Q: What surface does this minibinder cover on its target, the Solidesulfovibrio 23S rRNA methyltransferase RlmH?

A: A largely nonpolar stretch of helices and the loops beside it, which the binder meets with two helices and its N-terminal loop. All structures and binding effects here are computed and await experimental testing.

Q: The target sequence is: MKPIRLYVIGAAKTPFFKDAAAHYLVALRRHLPAEEIVVRDGKAADAARRKDEEGKALLARLSPRDTVIVLDEHGRGLTSRELAAKVSACIEDPGRVPCFVIGGAYGLSQAVLDRADLTLSLCPGTLPHELARVVLYEQLYRAAAILAGAPYHH

The starting binder is: QSYDRFIDKLFTILKFIVLALKSAREDGDEKNIKELEEQLKKFGKKANKYGDEEHREIVAEILKLAE

Here is the predicted structure of the unmutated complex.
Amino acid sequence: MKPIRLYVIGAAKTPFFKDAAAHYLVALRRHLPAEEIVVRDGKAADAARRKDEEGKALLARLSPRDTVIVLDEHGRGLTSRELAAKVSACIEDPGRVPCFVIGGAYGLSQAVLDRADLTLSLCPGTLPHELARVVLYEQLYRAAAILAGAPYHH
Amino acid sequence: QSYDRFIDKLFTILKFIVLALKSAREDGDEKNIKELEEQLKKFGKKANKYGDEEHREIVAEILKLAE
């Protein structure tokens, strides 16, 4: 089984959010293979060029067959069971890998948004990107627990 | 839009902010404390907006942990 891929821009800086994300990644890996892939922050001074650099690096890592799920506050809200069903559908097809993408401080380029197969919202409103990372990893652990029949999700 | 799609996630978000705030206070990270207090108010308000009375009681308990 190919791992779930978690694409993030830049390393976590805040100690609590770094440790919390690592905790939930370990928890997720008890149920499903998962890999965090850190894409470097763009270096251009201009925000638009920085997003473009980050977007090109992200897109270069993606296969046309990947299911690309982008985090965006304007995306679709999924319940924990709906997210579990989405993950299950992707891993049941051996040619498809769910690839979750979290933008950096400036967000994601239009090219990445255009590639997305699904745009996911975790909550109404903008989440700081380090908090979004922790919340996504917790939600994926919850989805994996549902798929395994474990008692984490109530 | 259905509020129950987000309410559990909002509680999760609030709990993470509270824990991060406690950690930032232990570290004396004043800039991070200020930012986290702002986020706590923002997401507390959202959780109160989308929740019912029982949910608002839970929000109140979570927010007290940050005092």

Taking that as the first working design, how is predicted binding affected by L10A with F16Y?

A: Very negatively. In the binder's first helix, L10 only grazes target C123, but F16 sits against target F16, Y24, V134, V135 and E138. The variant has no reliable pose. Burying tyrosine's hydroxyl may be costly, though the two mutations aren't separated.

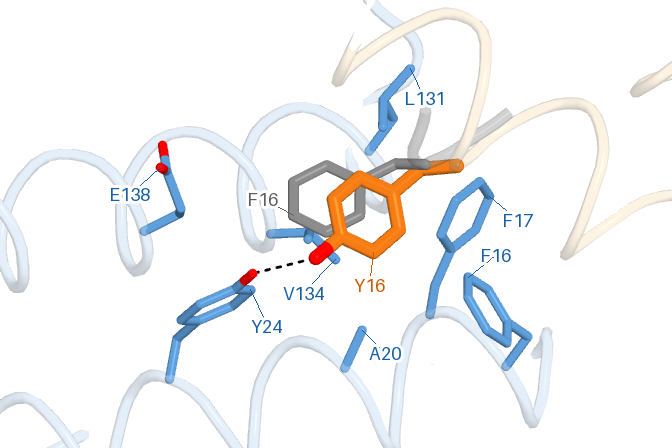
Binder F16Y near target F16, Y24 and V134, with the old side chain gray, the new one orange and target residues blue. These views use one predicted model apiece and draw its polar contacts as dashes; only those that persist from model to model count as bonds in the text.

Q: Do K9L, F43V and Y50V give better predicted affinity than the working design?

A: No, far poorer. Binder K9 hydrogen-bonds to the backbone of target L78, which leucine's side chain cannot do. On the second helix, F43 covers target C123 and L127, and Y50 covers P124; valines have less reach. No dependable pose emerges.

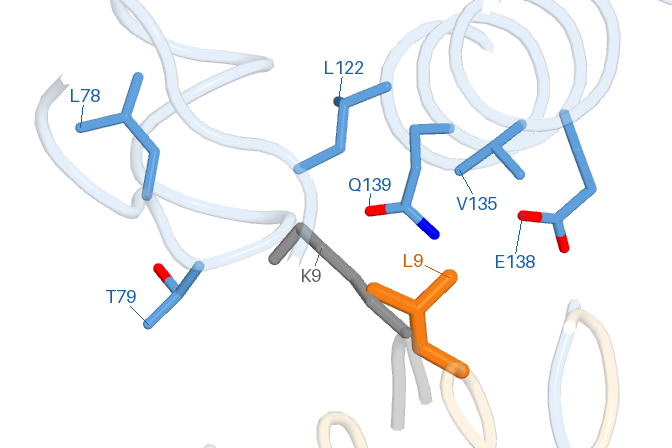
Binder K9L near target L78, L122 and Q139.

Q: Might the L19M, Q39N variant be expected to bind more poorly?

A: No, it should bind far better, and it becomes the working design. Flexible M19 rests on target F16 as leucine did, and the shorter N39 still meets target P128. The unchanged partners don't explain the gain.

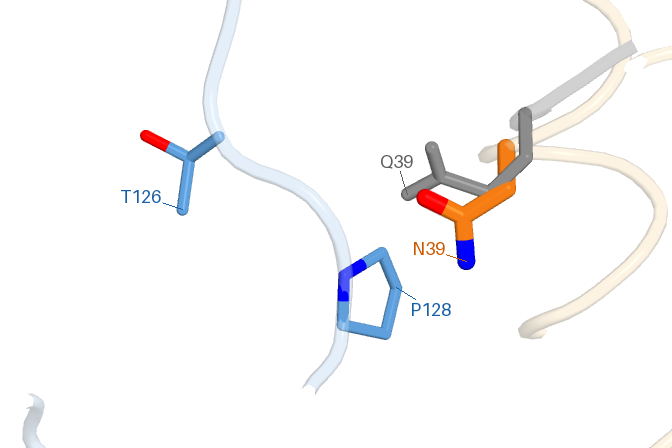
Binder Q39N beside target T126 and P128.

Q: Where does the F6M, D27I, F43L variant land relative to the working design?

A: Below it in predicted binding. Binder F6 spans target G77 and S121 through P124, whereas methionine keeps only C123 and P124. L43 holds target L127 but loses C123, and the salt bridge from binder R5 to target E82 goes. I27 settles against target P15, apparently too little to offset losing the rings.

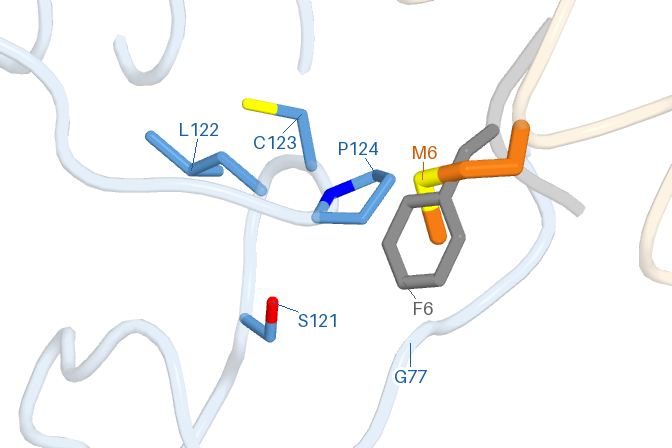
Binder F6M near target G77 and S121 through P124.

Q: Is the K42S, K46S version a better binder than the working design?

A: No, it's predicted to be much poorer. Binder K42 hydrogen-bonds to the backbone of target T126, and K46 lies against P124. Neither serine keeps a steady contact, so reaching this loop probably takes long side chains.

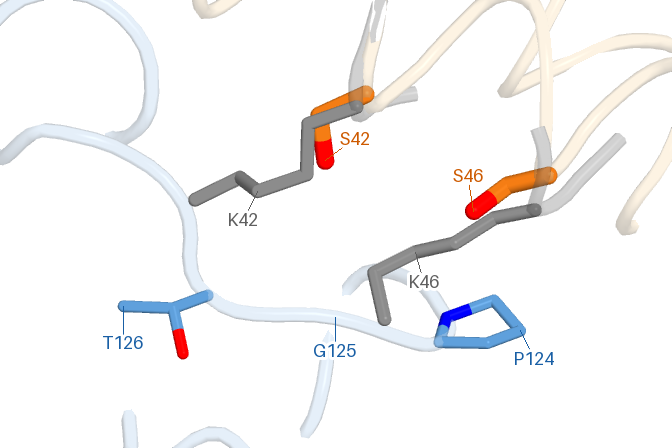
Binder K42S and K46S beside target P124, G125 and T126.

Q: How do I17E and N39Y affect binding?

A: The prediction is far worse, with no trustworthy pose. Binder I17 touches target L131, a greasy neighbor ill suited to glutamate's charge. Tyrosine also adds bulk where N39 meets target P128, so either could be responsible.

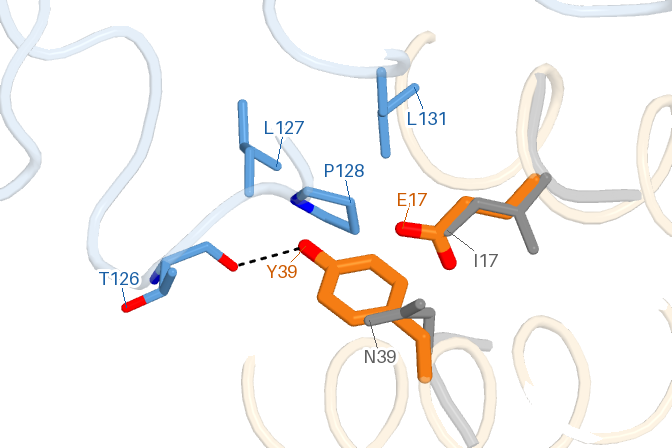
Binder I17E and N39Y near target L127, P128 and L131.

Q: Does R5H with F16Y improve affinity?

A: No, predicted affinity is much poorer, and the pose is uncertain. Histidine is a poor substitute in binder R5's salt bridge to target E82. Both variants carrying F16Y fare badly, suggesting that the patch around target V134 dislikes the hydroxyl, though it is never tested alone.

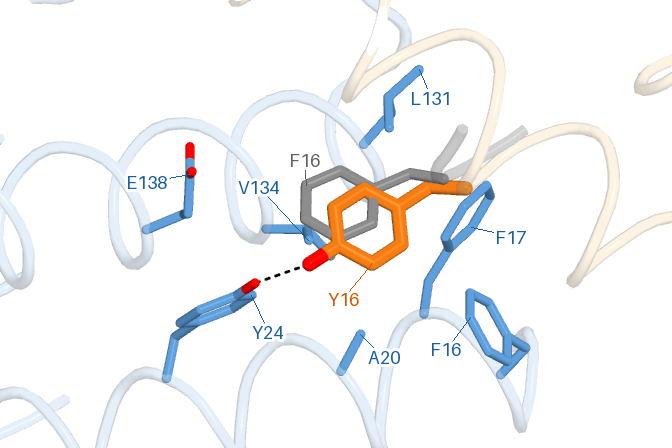
Binder F16Y near target Y24, L131, V134 and E138.

Q: Would R5P, F6Y and L36N be expected to weaken binding?

A: No, they should strengthen it, and all three carry forward. P5 trades the salt bridge for packing against target G77, L78 and T79. Y6 keeps the ring's contacts and adds hydrogen bonds to target S121 and the G77 backbone, plausibly helping. These gains seem to outweigh N36 only brushing target F17, where leucine packed, and binder N39 leaving P128.

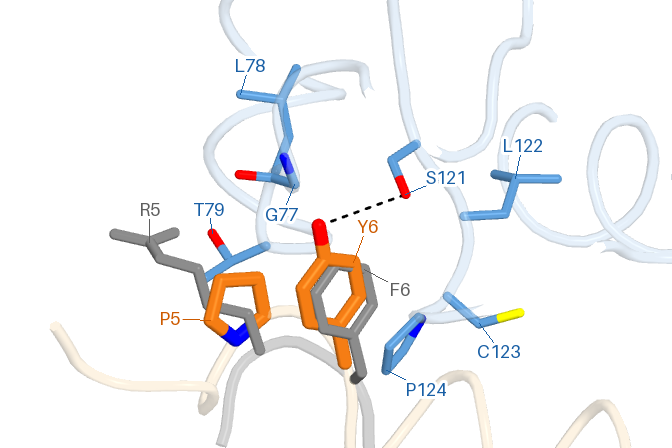
Binder R5P and F6Y near target G77, L78, T79 and S121.

Q: Where does F16I with N32Q rank?

A: Above the working design in predicted binding, so it takes over. Binder I16 sits on target L131 and V134, giving up the ring's wider contacts, while the longer Q32 rests on target T14, which asparagine hardly reached. Binder Y6 loses its bond to G77. A compact, branched residue may fit position 16 better, but Q32 could share the credit.

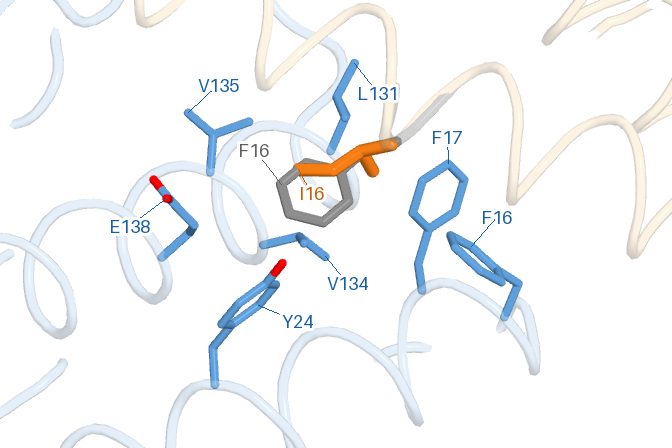
Binder F16I near target L131, V134 and V135.

Q: Is the I13F, A20W version the better binder?

A: No, it's computed to be far poorer, and it docks differently. Binder I13 normally nestles against target C123, L127 and V135, with A20 against target F16 and F17. Now F13 lies by those phenylalanines and W20 by target V135 and E138. The original fit probably cannot hold so much bulk.

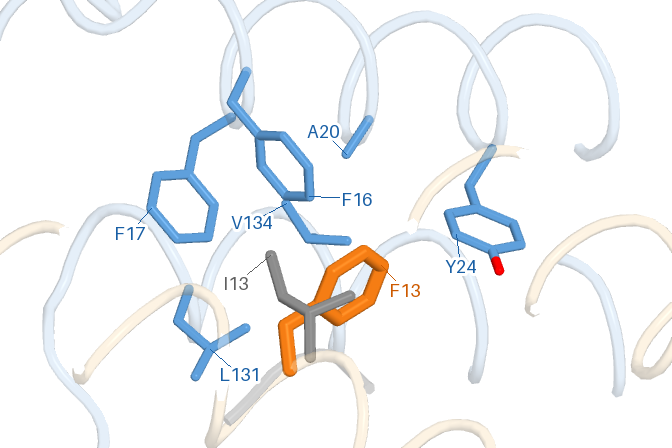
Binder I13F near target F16, F17 and Y24, with the old binder laid onto the new pose.

Q: What do K9P and A20K do to binding?

A: They are predicted to weaken it greatly. P9 still touches target L122 and Q139, but loses lysine's hydrogen bond to L78 and may distort the first helix. K20 brings a charge against target F16 and F17, while binder S23 and Q32 lose their contacts.

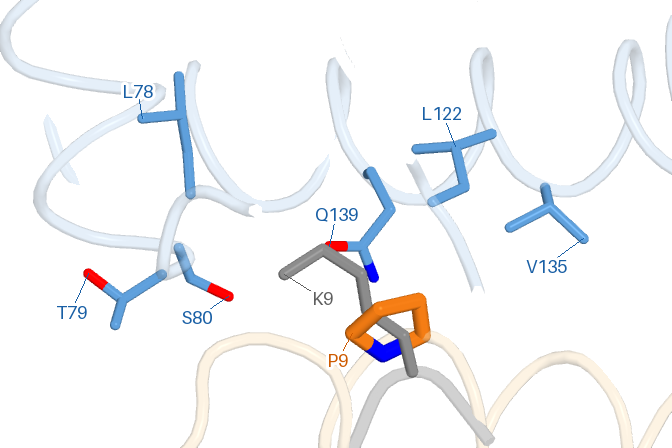
Binder K9P near target L78, L122 and Q139.

Q: Do I16L and S23L give better affinity?

A: No, poorer predicted affinity. L16 keeps target L131 and V134 and adds target F16, which binder position 23 touches as either serine or leucine. Binder Q32 leaves target T14, but the contacts offer no clear explanation.

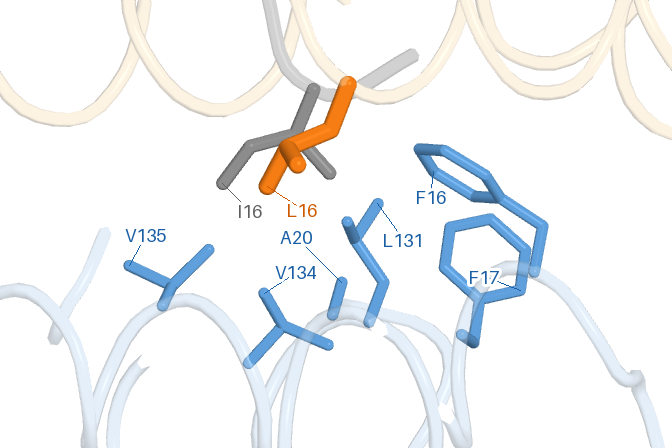
Binder I16L near target F16, L131 and V134.

Q: Might the Q1M, F43L, Y50Q variant bind more poorly?

A: Yes, poorer binding is expected. M1 loses a faint touch on target R81. L43 only skims target C123 and L127, and Q50 only skims P124, where both rings made firm contact. Binder I13 and I16 also lose some packing, and a new hydrogen bond from binder T12 to target R142 evidently doesn't compensate.

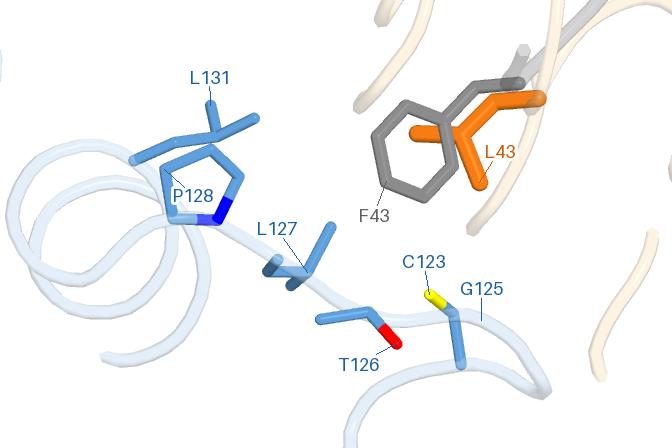
Binder F43L near target C123, G125 and L127.

Q: Where does the Y6Q, A20N, K42A variant land?

A: Far below the working design in the predictions, without a credible pose. The mutations remove the binder's ring along target S121 through P124, put a polar group by target F16 and F17, and take away the lysine that bonds to T126. Any of these could matter.

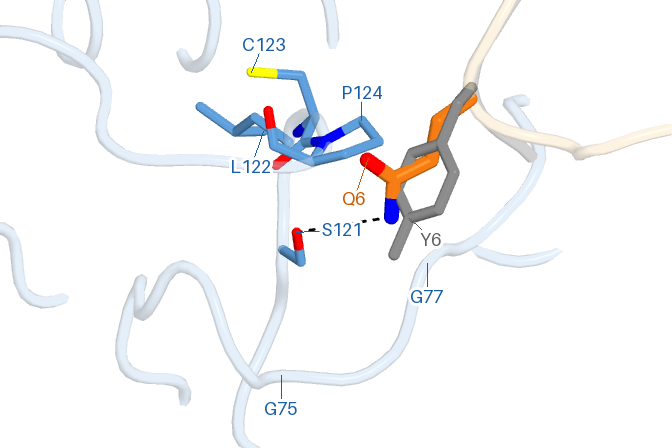
Binder Y6Q near target G77, S121 and P124.

Q: Is the D4N, I13F version a better binder?

A: No, it's predicted to be far poorer. N4 loses only a marginal contact with target T79. F13 keeps isoleucine's partners, target C123, L127 and V135, and adds L122, so lost contacts explain little. With both I13F variants faring badly, a ring may be too large here.

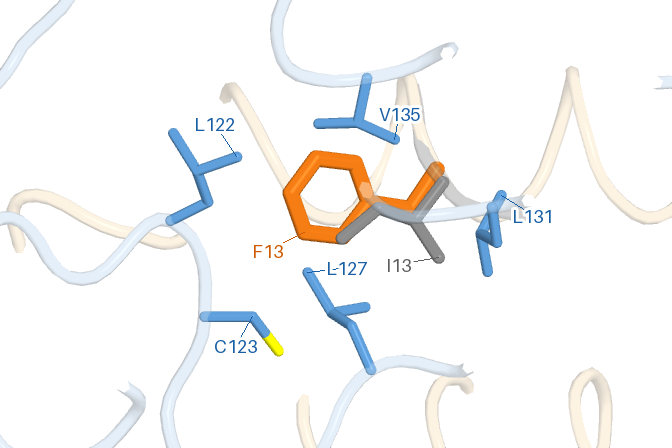
Binder I13F near target L122, C123, L127 and V135.

Q: How is binding affected by D4E, P5L and K9E?

A: Negatively, by prediction. E4 drifts off target T79, which L5 picks up alongside G77 and L78. E9 keeps target Q139 but loses L122 and, lacking lysine's donor group, the hydrogen bond to L78. Binder Y6 and K46 lose hydrogen bonds too, though T12 gains one to target R142.

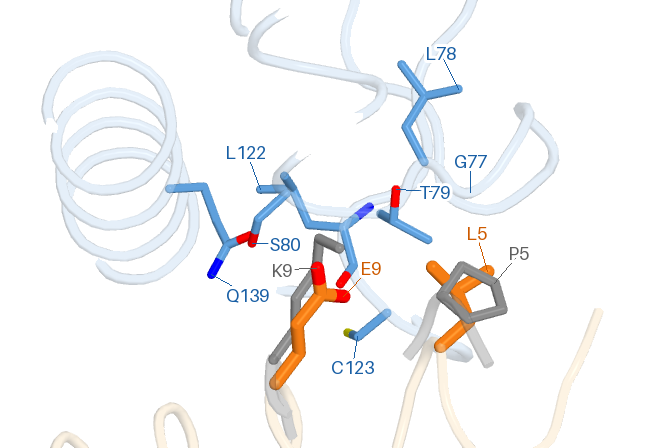
Binder P5L and K9E near target G77, L78 and Q139.

Q: Do I16L, N36S and F43V raise affinity?

A: No, predicted affinity falls sharply. L16 keeps target L131 and V134, and S36 loses only a light touch on target F17. V43 scarcely reaches target L127 and misses C123, while neighboring binder K42 loses its bond to T126. Shrinking position 43 is a plausible cause, though leucine at 16 may contribute.

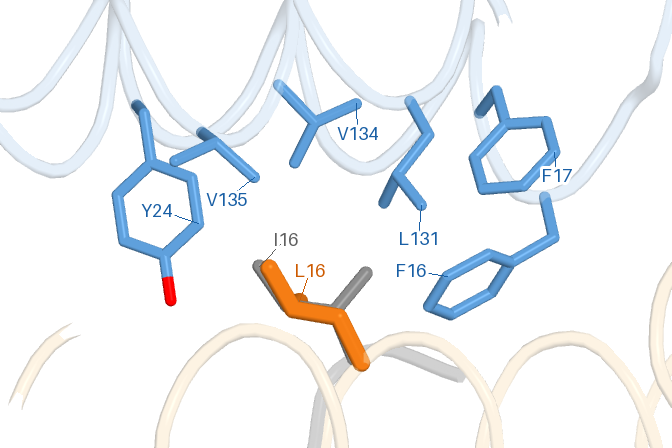
Binder I16L near target L131, V134 and V135.

Q: Should I16E with M19D be expected to bind more poorly?

A: Yes, far more poorly, and no convincing pose is found. Binder I16 and M19 cover target L131, V134 and F16. Carboxylates would have to shed water against those nonpolar groups, with target E138 nearby, which is probably costly.

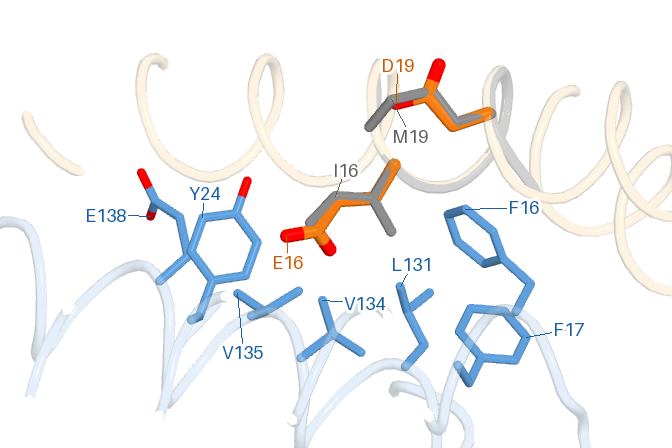
Binder I16E and M19D near target F16, V134 and E138, with the variant laid onto the earlier pose.

Q: Where does L10F with N36A land?

A: On par in predicted binding, so the working design stays. F10 extends from target C123 to P124, A36 loses a slight contact with target F17, and binder I16 gains target V135. Both mutated positions seem to have some latitude.

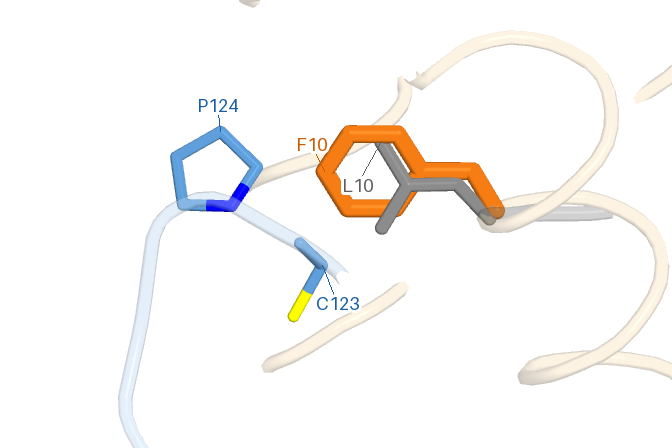
Binder L10F beside target C123 and P124.

Q: Which design is best overall?

A: The one carrying R5P, F6Y, F16I, L19M, N32Q, L36N and Q39N. It has a confidently modelled interface and is predicted to bind far better than the start.

Its sequence is: QSYDPYIDKLFTILKIIVMALKSAREDGDEKQIKENEENLKKFGKKANKYGDEEHREIVAEILKLAE

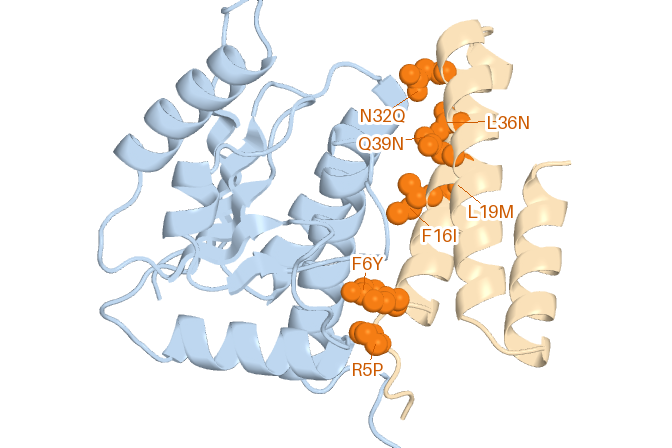
The final complex, with the target pale blue, the binder pale orange and side chains that differ from the start as orange spheres.

Q: What does this target want from a binder?

A: The predictions favor a nonpolar face on the binder's first helix: isoleucines at 13, 16 and 17 against target L127, L131, V134 and V135, with methionine at 19 and a small alanine at 20 by the target's F16 and F17.

Along the target's loops, they favor aromatic rings at binder positions 6, 43 and 50, with Y6 also hydrogen-bonding to target S121. Lysines at 9, 42 and 46 reach the backbone of target L78, T126 and P124. The best design pairs these with P5 and Q32, without the salt bridge to target E82.

They disfavor charges on the nonpolar face, large rings at 13 or 20, tyrosine or leucine at 16, and replacing the loop-facing rings and lysines with smaller residues. Because every variant combines mutations, these preferences for individual positions remain inferences.